# Editing an antibody Fv against a Bacillales nucleotide kinase

Target nucleotide kinase: MKKLIMMNGTMGVGKSTVSEQLTKQLKPSIYLDGDWCWKMNPWVFSEENKRMVLGNITYLLNAYLANSCFDYIIFCWVMHQEQIIEEILNRLHGDYELHKMTLMCREEVLRAHILHDVKKESVRSIQ

Starting heavy (HC) and light (LC) chains, each numbered sequentially: VH: EVQLVESGGGLVQPGGSLRLSCAASGFTLSNSFTTWVRQAPGKGLEWVSVITQTGSTYYADSVKGRFTISRHNSKNTLFLQMNSLRAEDTAVYYCARAKGNREFDVWGQGTTVTVSS VL: DIQMTQSPSSLSASVGDRVTITCRASQSIENDLNWYQQKPGKAPKLLIFAADRLYTGAPSRFSGSGSGTDFTLTISSLQPEDFATYYCQQTFSFSSRTFGQGTKLEIK

Predicted structure:
């Protein structure tokens, strides 16, 4: 059974780093970054371009799912809205296990690093 | 093999409730879109509800607020909780799963719900 | 809300005839359309998915065509076992799976 691993999270949370590490450790695998399908100049966020990008992403994911070479398909993208995830899944074919992961930034750790870099101490005073 | 088996149909009065079950074997329900479809006597197929791979639920307008679809992964079973039943809910209820999320290739035999006083 | 309209509602045909059934969507659904066969007292059977792809094990005399809003199911040479009701279904929307009202095919 093939496994589709969807890595979601906010920008800067390290999801592409984790996804690349998973790709190196899970064999045989293939990796798709959704941002690769947005490499255009100028960058234009239109309904036509959104449809094109979703179509391209689902085309690639379906090609990977159909290919006997891969047991793991790793897809990394910022998917802020649940309906984007559902729209992608609605267009996929074949049998696979879905593993959806959302990476979260730990606010306390991030806050501590910012305060350490700018000022001395007193993380508690920020509650 | 790959099977779906519905149960829980019966006779119920208007305003009553019923819970339909759909037991799956030969595949994992949570890997698929799974749906309830009904057919009133002598009428066509009517989509009722779907639950997605991520657990999101959607309903036809005719049942929204009255029916609840759910999936129990440990039991590999789909449910339809039907509340505030009406005469027009009288139908054979089928469950179906989608291979590749759009190919509804496996259907149960149906379970009959009759809403009558 | 995507509405699916089939025509005709019913038809009669002879064994060996070429039969066509149409389905119209109230908005573009690209190629996200399935066709089903249902015999009395039985669950529906998937014949065609993605508008034109024959489902595994369905007879090769069935074919589908169309995209956007207009779709056709064709039976190239009608057989006695093809007496049934046929339904189209849109799968374009992840939040609904609406059906056409059905076409009853009667065989002489």
């Amino acid at each position: 059974m093939k496994k589709l691993i969807m890595m979601n999270g906010t920008m800067g949370v390290g999801k592409s780093t984790v996804s690349e590490q998973l790709t190196k450790q899970l064999k045989p695998s293939i990796y798709l970054d959704g941002d690769w399908c947005w490499k255009m100049n100028p960058w234009v966020f239109s309904e036509e371009n959104k449809r094109m990008v979703l179509g391209n992403i689902t085309y690639l994911l379906n090609a990977y799912l159909a290919n006997s070479c891969f047991d793991y398909i790793i897809f990394c993208w910022v998917m802020h809205q649940e309906q984007i995830i559902e729209e992608i899944l609605n267009r996929l074919h074949g049998d696979y296990e879905l593993h959806k992961m959302t990476l979260m930034c730990r606010e306390e750790v991030l806050r501590a690093h910012i305060l350490h870099d700018v000022k001395k101490e007193s993380v508690r005073s920020i509650q | 093999e790959v099977q779906l088996v519905e149960s829980g149909g019966g006779l119920v009065q208007p305003g009553g409730s019923l819970r339909l079950s759909c037991a799956a074997s030969g595949f994992t329900l949570s890997n698929s879109f799974t749906t309830w479809v009904r057919q009133a006597p002598g009428k066509g197929l009517e989509w009722v509800s779907v639950i997605t791979q991520t657990g999101s639920t959607y309903y036809a307008d005719s049942v929204k607020g009255r029916f609840t679809i759910s999936r129990h992964n440990s039991k590999n079973t789909l449910f339809l909780q039907m509340n505030s039943l009406r005469a027009e809910d009288t139908a054979v209820y089928y469950c179906a799963r989608a291979k590749g999320n759009r190919e509804f290739d496996v259907w149960g035999q149906g379970t009959t719900v009759t809403v009558s006083s | 809300d995507i509405q699916m309209t089939q025509s005709p509602s019913s038809l009669s045909a002879s064994v060996g005839d070429r039969v066509t059934i149409t389905c119209r969507a109230s908005q573009s659904i690209e190629n996200d359309l399935n066709w089903y066969q249902q015999k009395p007292g039985k669950a529906p059977k998937l014949l065609i998915f993605a508008a034109d792809r024959l489902y595994t094990g369905a007879p090769s005399r069935f074919s589908g065509s169309g995209s956007g809003t207009d779709f056709t199911l064709t039976i190239s040479s009608l057989q006695p076992e093809d007496f049934a009701t046929y339904y189209c279904q849109q799968t374009f929307s992840f939040s609904s799976r609406t059906f056409g009202q059905g076409t009853k095919l009667e065989i002489k």

All structures and binding outcomes here are computed predictions, untested by experiment.

## HC R102F

HC R102, in CDR-H3, hydrogen-bonds to target H93 and the N90 backbone. True or false: this candidate and the starting parent sequence are predicted to bind about equally?

Result: False; predicted binding is worse, and the edit is dropped. No reliable pose emerges. A rigid, nonpolar ring may fit this polar spot poorly.

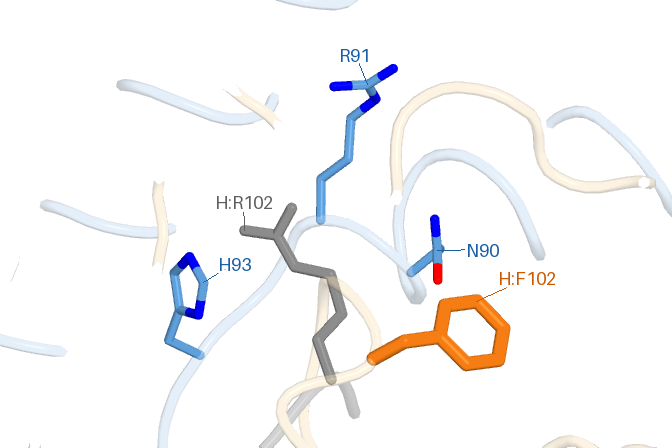
HC R102F beside target N90, R91 and H93, with the old side chain gray, the new orange and target residues blue. These views use one predicted model apiece and draw its polar contacts as dashes; the text goes by what most predictions agree on, which may be fewer bonds.

## LC F94Y

LC F94, in CDR-L3, rests against target Q83, E86, E87 and N90. What happens to binding with tyrosine here?

Result: Predicted binding improves, and the edit joins the parent sequence. Tyrosine touches target Q83, E86 and N90. Its hydroxyl may suit this polar helix, although no new hydrogen bond appears.

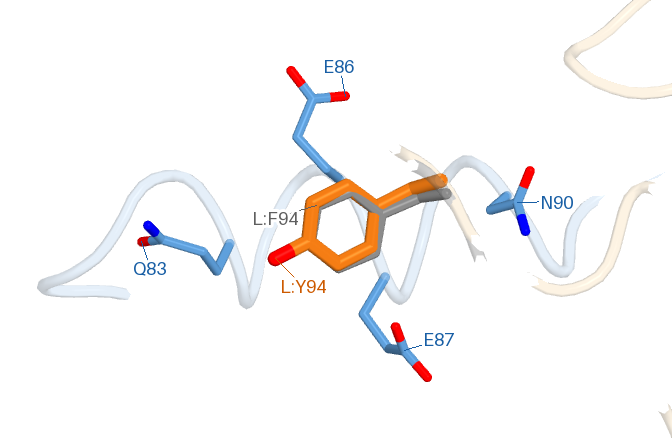
LC F94Y with target Q83, E86, E87 and N90.

## LC F92W

LC F92, in CDR-L3, touches target R91 and bonds through its backbone to N90. Should this candidate bind less or more avidly than the parent sequence?

Result: About equally, as modelled, so phenylalanine stays. Tryptophan repeats both contacts, suggesting its extra bulk adds little.

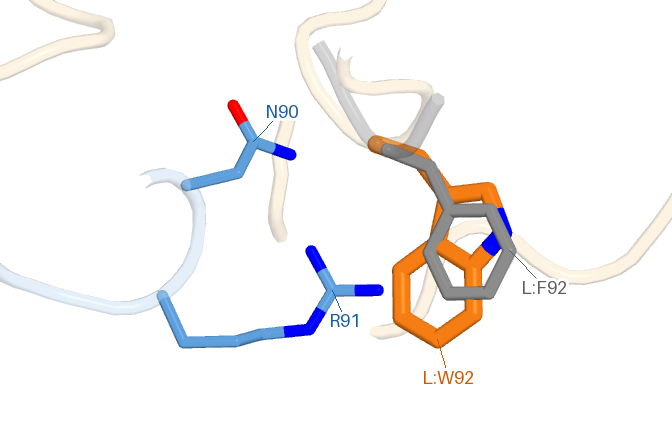
LC F92W with target N90 and R91.

## LC Y94H

LC Y94 lies against target Q83, E86 and N90. Is it true that histidine leaves predicted binding about level?

Result: No; predicted binding is far worse, and tyrosine stays. The candidate cannot be placed reliably, perhaps because a smaller ring covers too little of the helix.

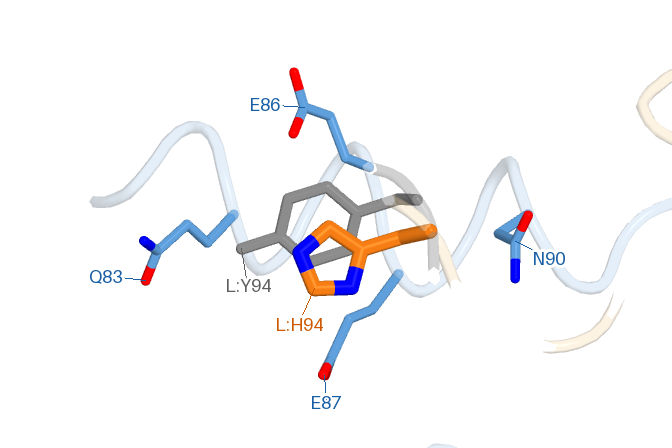
LC Y94H with target Q83, E86, E87 and N90.

## HC N101S, LC F92Q and LC Y94N

HC N101, in CDR-H3, touches target L89 and N90, while LC F92 and Y94 also meet N90. What happens when all three change?

Result: Predicted binding deteriorates sharply, with no dependable pose, and the edits are discarded. Losing the LC Y94 ring is a plausible cause, though not an isolated one.

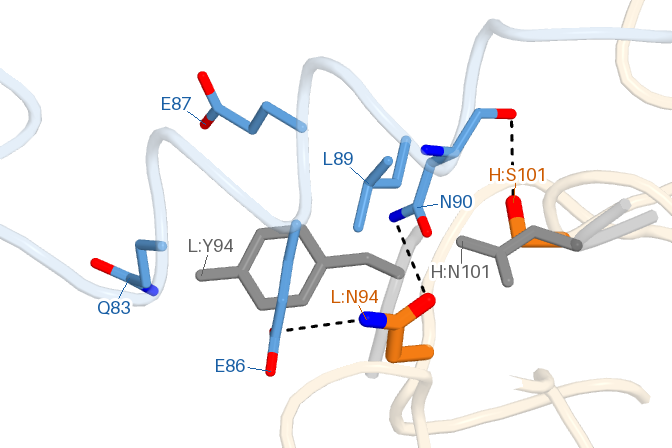
HC N101S and LC Y94N with target Q83, E86, L89 and N90.

## HC T54N

HC T54, in CDR-H2, hydrogen-bonds to target E82 and E86. Does asparagine make predicted binding weaker or stronger?

Result: Neither, so threonine stays. Asparagine keeps both bonds and adds one to target K100, but lost packing by HC N31 and R102 may offset that gain.

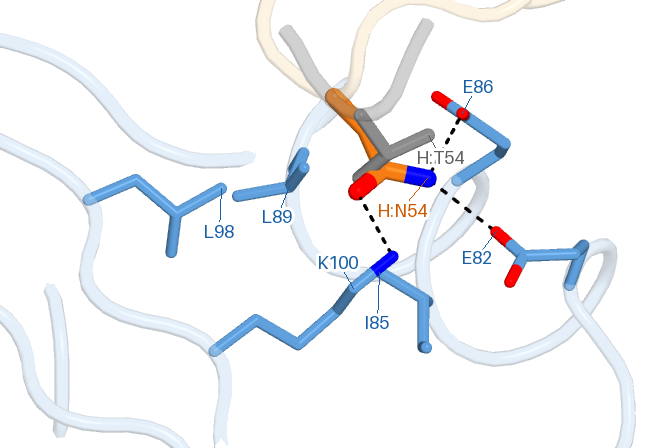
HC T54N with target E82, E86, L89 and K100.

## HC Y58K

HC Y58, in CDR-H2, only grazes target E86. True or false: this candidate should bind about as well as the parent sequence?

Result: True, by prediction, and tyrosine is retained. Lysine finds no lasting contact despite the nearby acid. HC F33 and Q53 gain packing while HC S56 loses its bond to target E86, changes that may cancel.

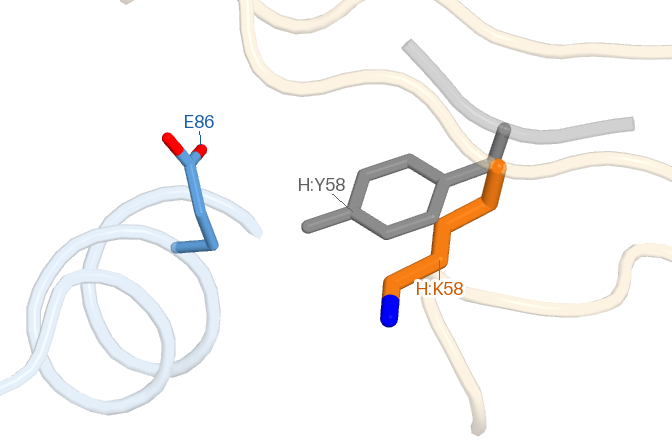
HC Y58K with target E86.

## HC T54K and HC G100S

HC T54 bonds to target E82 and E86, and HC G100, in CDR-H3, brushes target G94 and Y96. How does binding respond to both edits?

Result: Predicted binding falls steeply, and neither is kept. No clear pose forms. Lysine may be too long for threonine's bonds, or serine may constrain the loop.

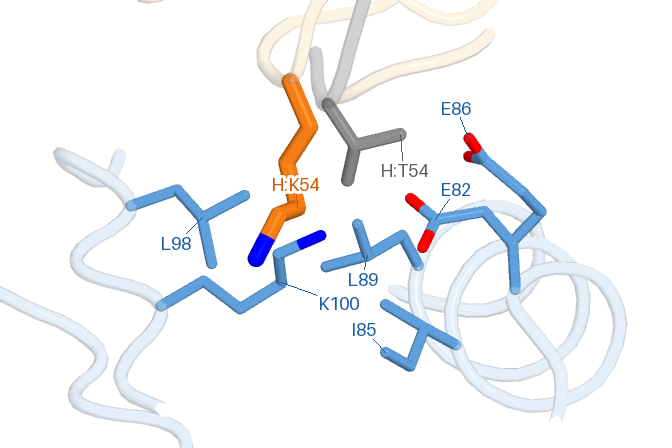
HC T54K, overlaid on the parent's pose, with target E82, E86 and K100.

## HC K99R and HC N101G

In CDR-H3, HC K99 touches target D95, and HC N101 touches target L89 and N90. Should this candidate bind less or more avidly?

Result: More avidly, as modelled, and both edits carry forward. Arginine forms a salt bridge with target D95, as does HC R97, while glycine bonds backbone to backbone with target L92. HC R102 loses its contacts with target N90. Charge pairing and a closer backbone approach may both contribute.

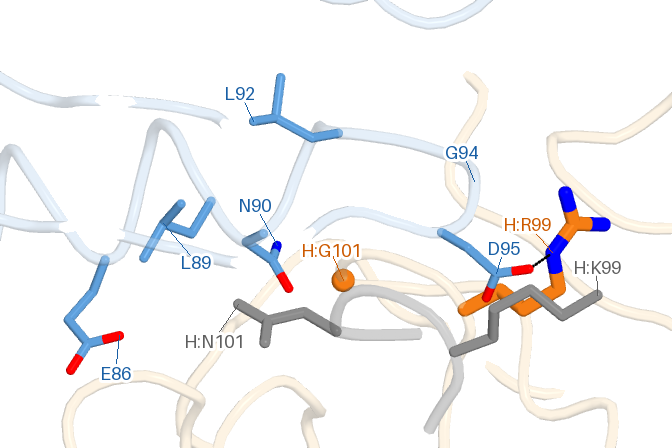
HC K99R and N101G with target L89, N90, L92, G94 and D95.

## LC R53E, LC F92Y and LC Y94N

LC R53, in CDR-L2, skims target H93. LC F92 bonds to target N90, and LC Y94 covers target E86, E87 and N90. Is predicted binding about equal after these edits?

Result: No, it is far worse, with no trustworthy pose, and the parent sequence stands. This is another setback involving LC Y94N, which suggests the ring matters without clearing the other edits.

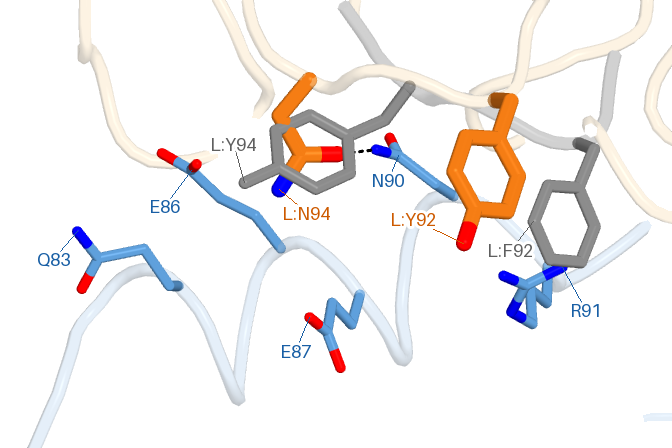
LC Y94N and F92Y with target E86, E87, N90 and R91.

## HC G101I and HC E103Y

HC G101 bonds to the target's L92 backbone. Nearby, HC E103 touches target H93 and bonds to the G94 backbone. What happens with bulkier residues here?

Result: Predicted binding deteriorates greatly, and both edits are dropped. The pose is uncertain. Isoleucine may block the close backbone approach, and tyrosine may forfeit glutamate's bond.

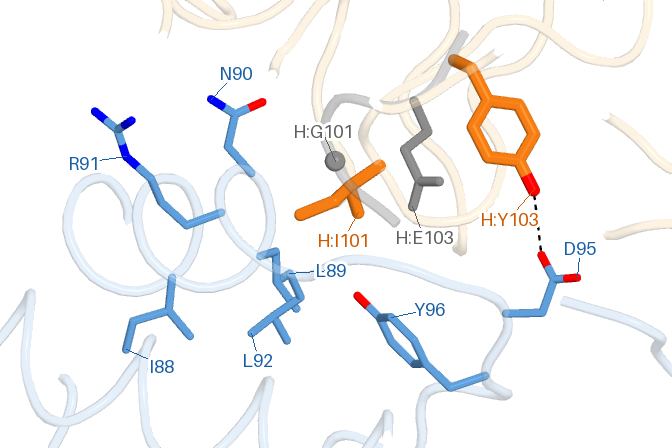
HC G101I and E103Y with target L89, N90, L92 and D95.

## HC Q53M, HC T54H and HC R99Y

HC Q53, in CDR-H2, bonds to target Y96, HC T54 to target E82 and E86, and HC R99 pairs with target D95. Is this candidate expected to bind less or more avidly?

Result: Far less avidly, by prediction, so none is kept. No convincing pose emerges, possibly because several polar links are disturbed together.

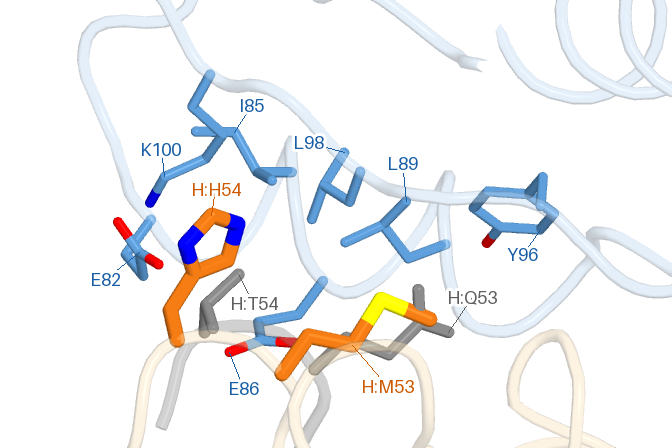
HC T54H and Q53M, overlaid on the parent's pose, with target E82, E86, L89 and Y96.

## HC F33W

HC F33, in CDR-H1, sits against target L89 and N90. True or false: tryptophan leaves predicted binding about the same?

Result: False; modelled binding is better, and the edit is adopted. The larger ring meets the same residues and may settle neighbouring loops. HC Q53 gains packing against target Y96, and HC G101 a backbone bond to target L89, though the HC R97 salt bridge and an HC G100 backbone bond disappear.

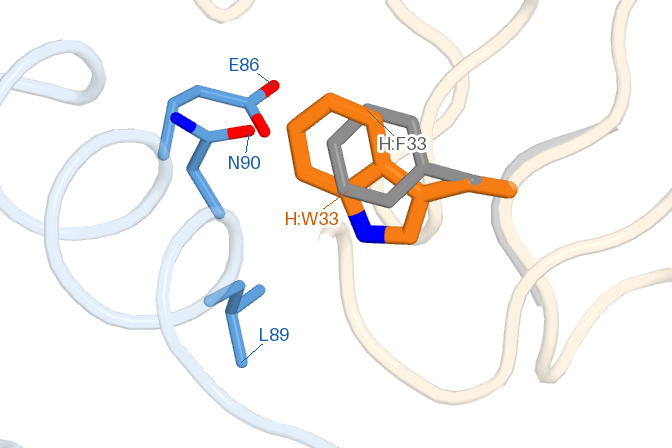
HC F33W with target E86, L89 and N90.

## HC S32Y and HC Q53N

HC S32, in CDR-H1, has no stable contact. HC Q53 touches target L89, Y96 and L98, bonding to Y96. What do these edits do to binding?

Result: Predicted binding improves, and both enter the parent sequence. Tyrosine touches and hydrogen-bonds to target D95, while asparagine keeps the Y96 bond. HC G100 regains its backbone bond to target G94, and HC T54 loses its bond to target E82. A fuller grip on the target loop may explain the joint gain.

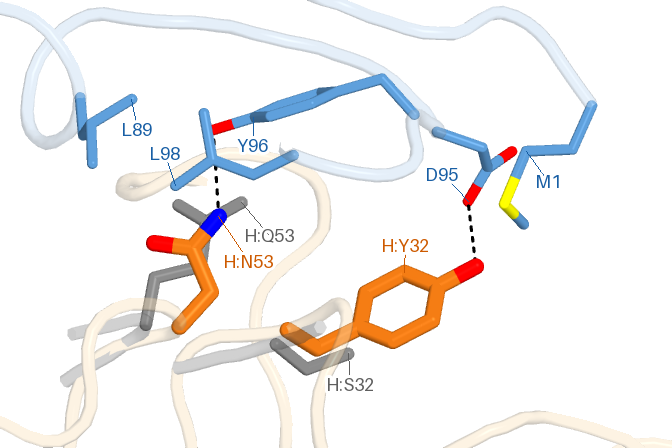
HC Q53N and S32Y with target L89, D95, Y96 and L98.

## HC Y58N and HC R102K

HC Y58 grazes target E86, and HC R102 lies against the similarly charged target R91. Should binding become weaker or stronger?

Result: Much weaker, as computed, and both edits are rejected. Without a reliable pose, the cause is unclear, although lysine would preserve any charge repulsion.

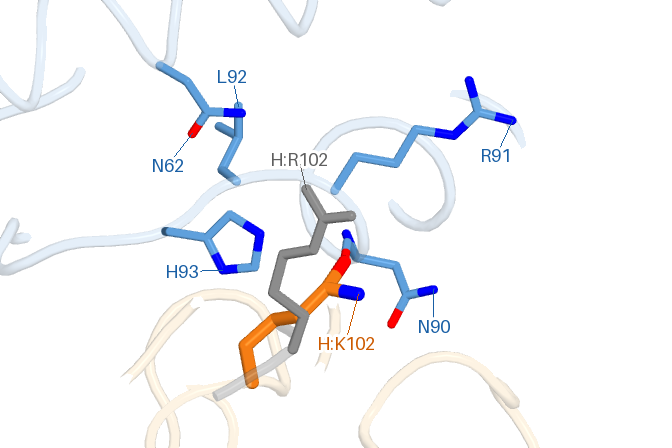
HC R102K with target N90, R91 and H93.

## HC R102S, LC T91V and LC R97K

HC R102 still adjoins target R91. In CDR-L3, LC R97 and the LC T91 backbone bond to target N90. Is it true that this candidate should bind about as well as the parent sequence?

Result: No; it is predicted to bind better, and all three edits are kept. Both bonds to target N90 survive, while serine only brushes the target. Relief of charge repulsion may help, but no edit is isolated.

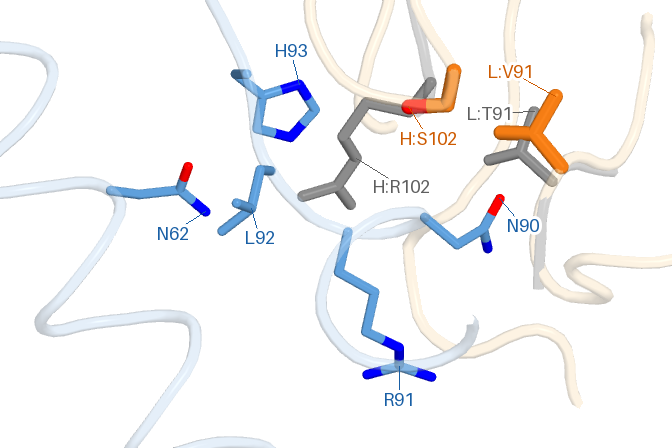
HC R102S and LC T91V with target N90, R91, L92 and H93.

## What does this target want from a binder?

The best design, predicted to bind far better than the start: VH: EVQLVESGGGLVQPGGSLRLSCAASGFTLSNYWTTWVRQAPGKGLEWVSVITNTGSTYYADSVKGRFTISRHNSKNTLFLQMNSLRAEDTAVYYCARARGGSEFDVWGQGTTVTVSS VL: DIQMTQSPSSLSASVGDRVTITCRASQSIENDLNWYQQKPGKAPKLLIFAADRLYTGAPSRFSGSGSGTDFTLTISSLQPEDFATYYCQQVFSYSSKTFGQGTKLEIK

It carries HC S32Y, F33W, Q53N, K99R, N101G and R102S, with LC T91V, F94Y and R97K.

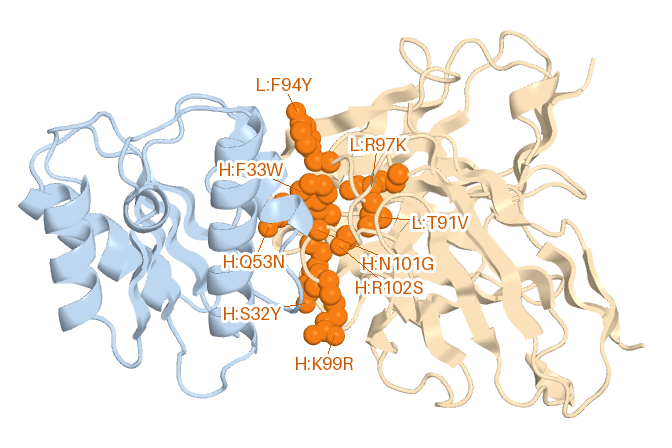
The final complex, with the target pale blue, the binder pale orange and changed side chains as orange spheres.

Along the target's Q83–R91 helix, the predictions favor large aromatics at LC Y94 and HC W33. Small hydroxyl residues at HC T52, T54 and S56 bond to target E86, and acidic LC E30 and D32 pair with target R91. LC K97 and the LC V91 and F92 backbones hold target N90.

At the target's L92–Y96 loop, they favor HC R99 and Y32 for target D95, HC N53 for target Y96, HC E103 for target H93, and glycines at HC 100 and 101 for backbone bonds. Much of this evidence comes from combined edits.

They disfavor smaller residues at LC 94 and phenylalanine at HC 102. Less certainly, they argue against bulk at HC 101 and lysine at HC 54 or 102.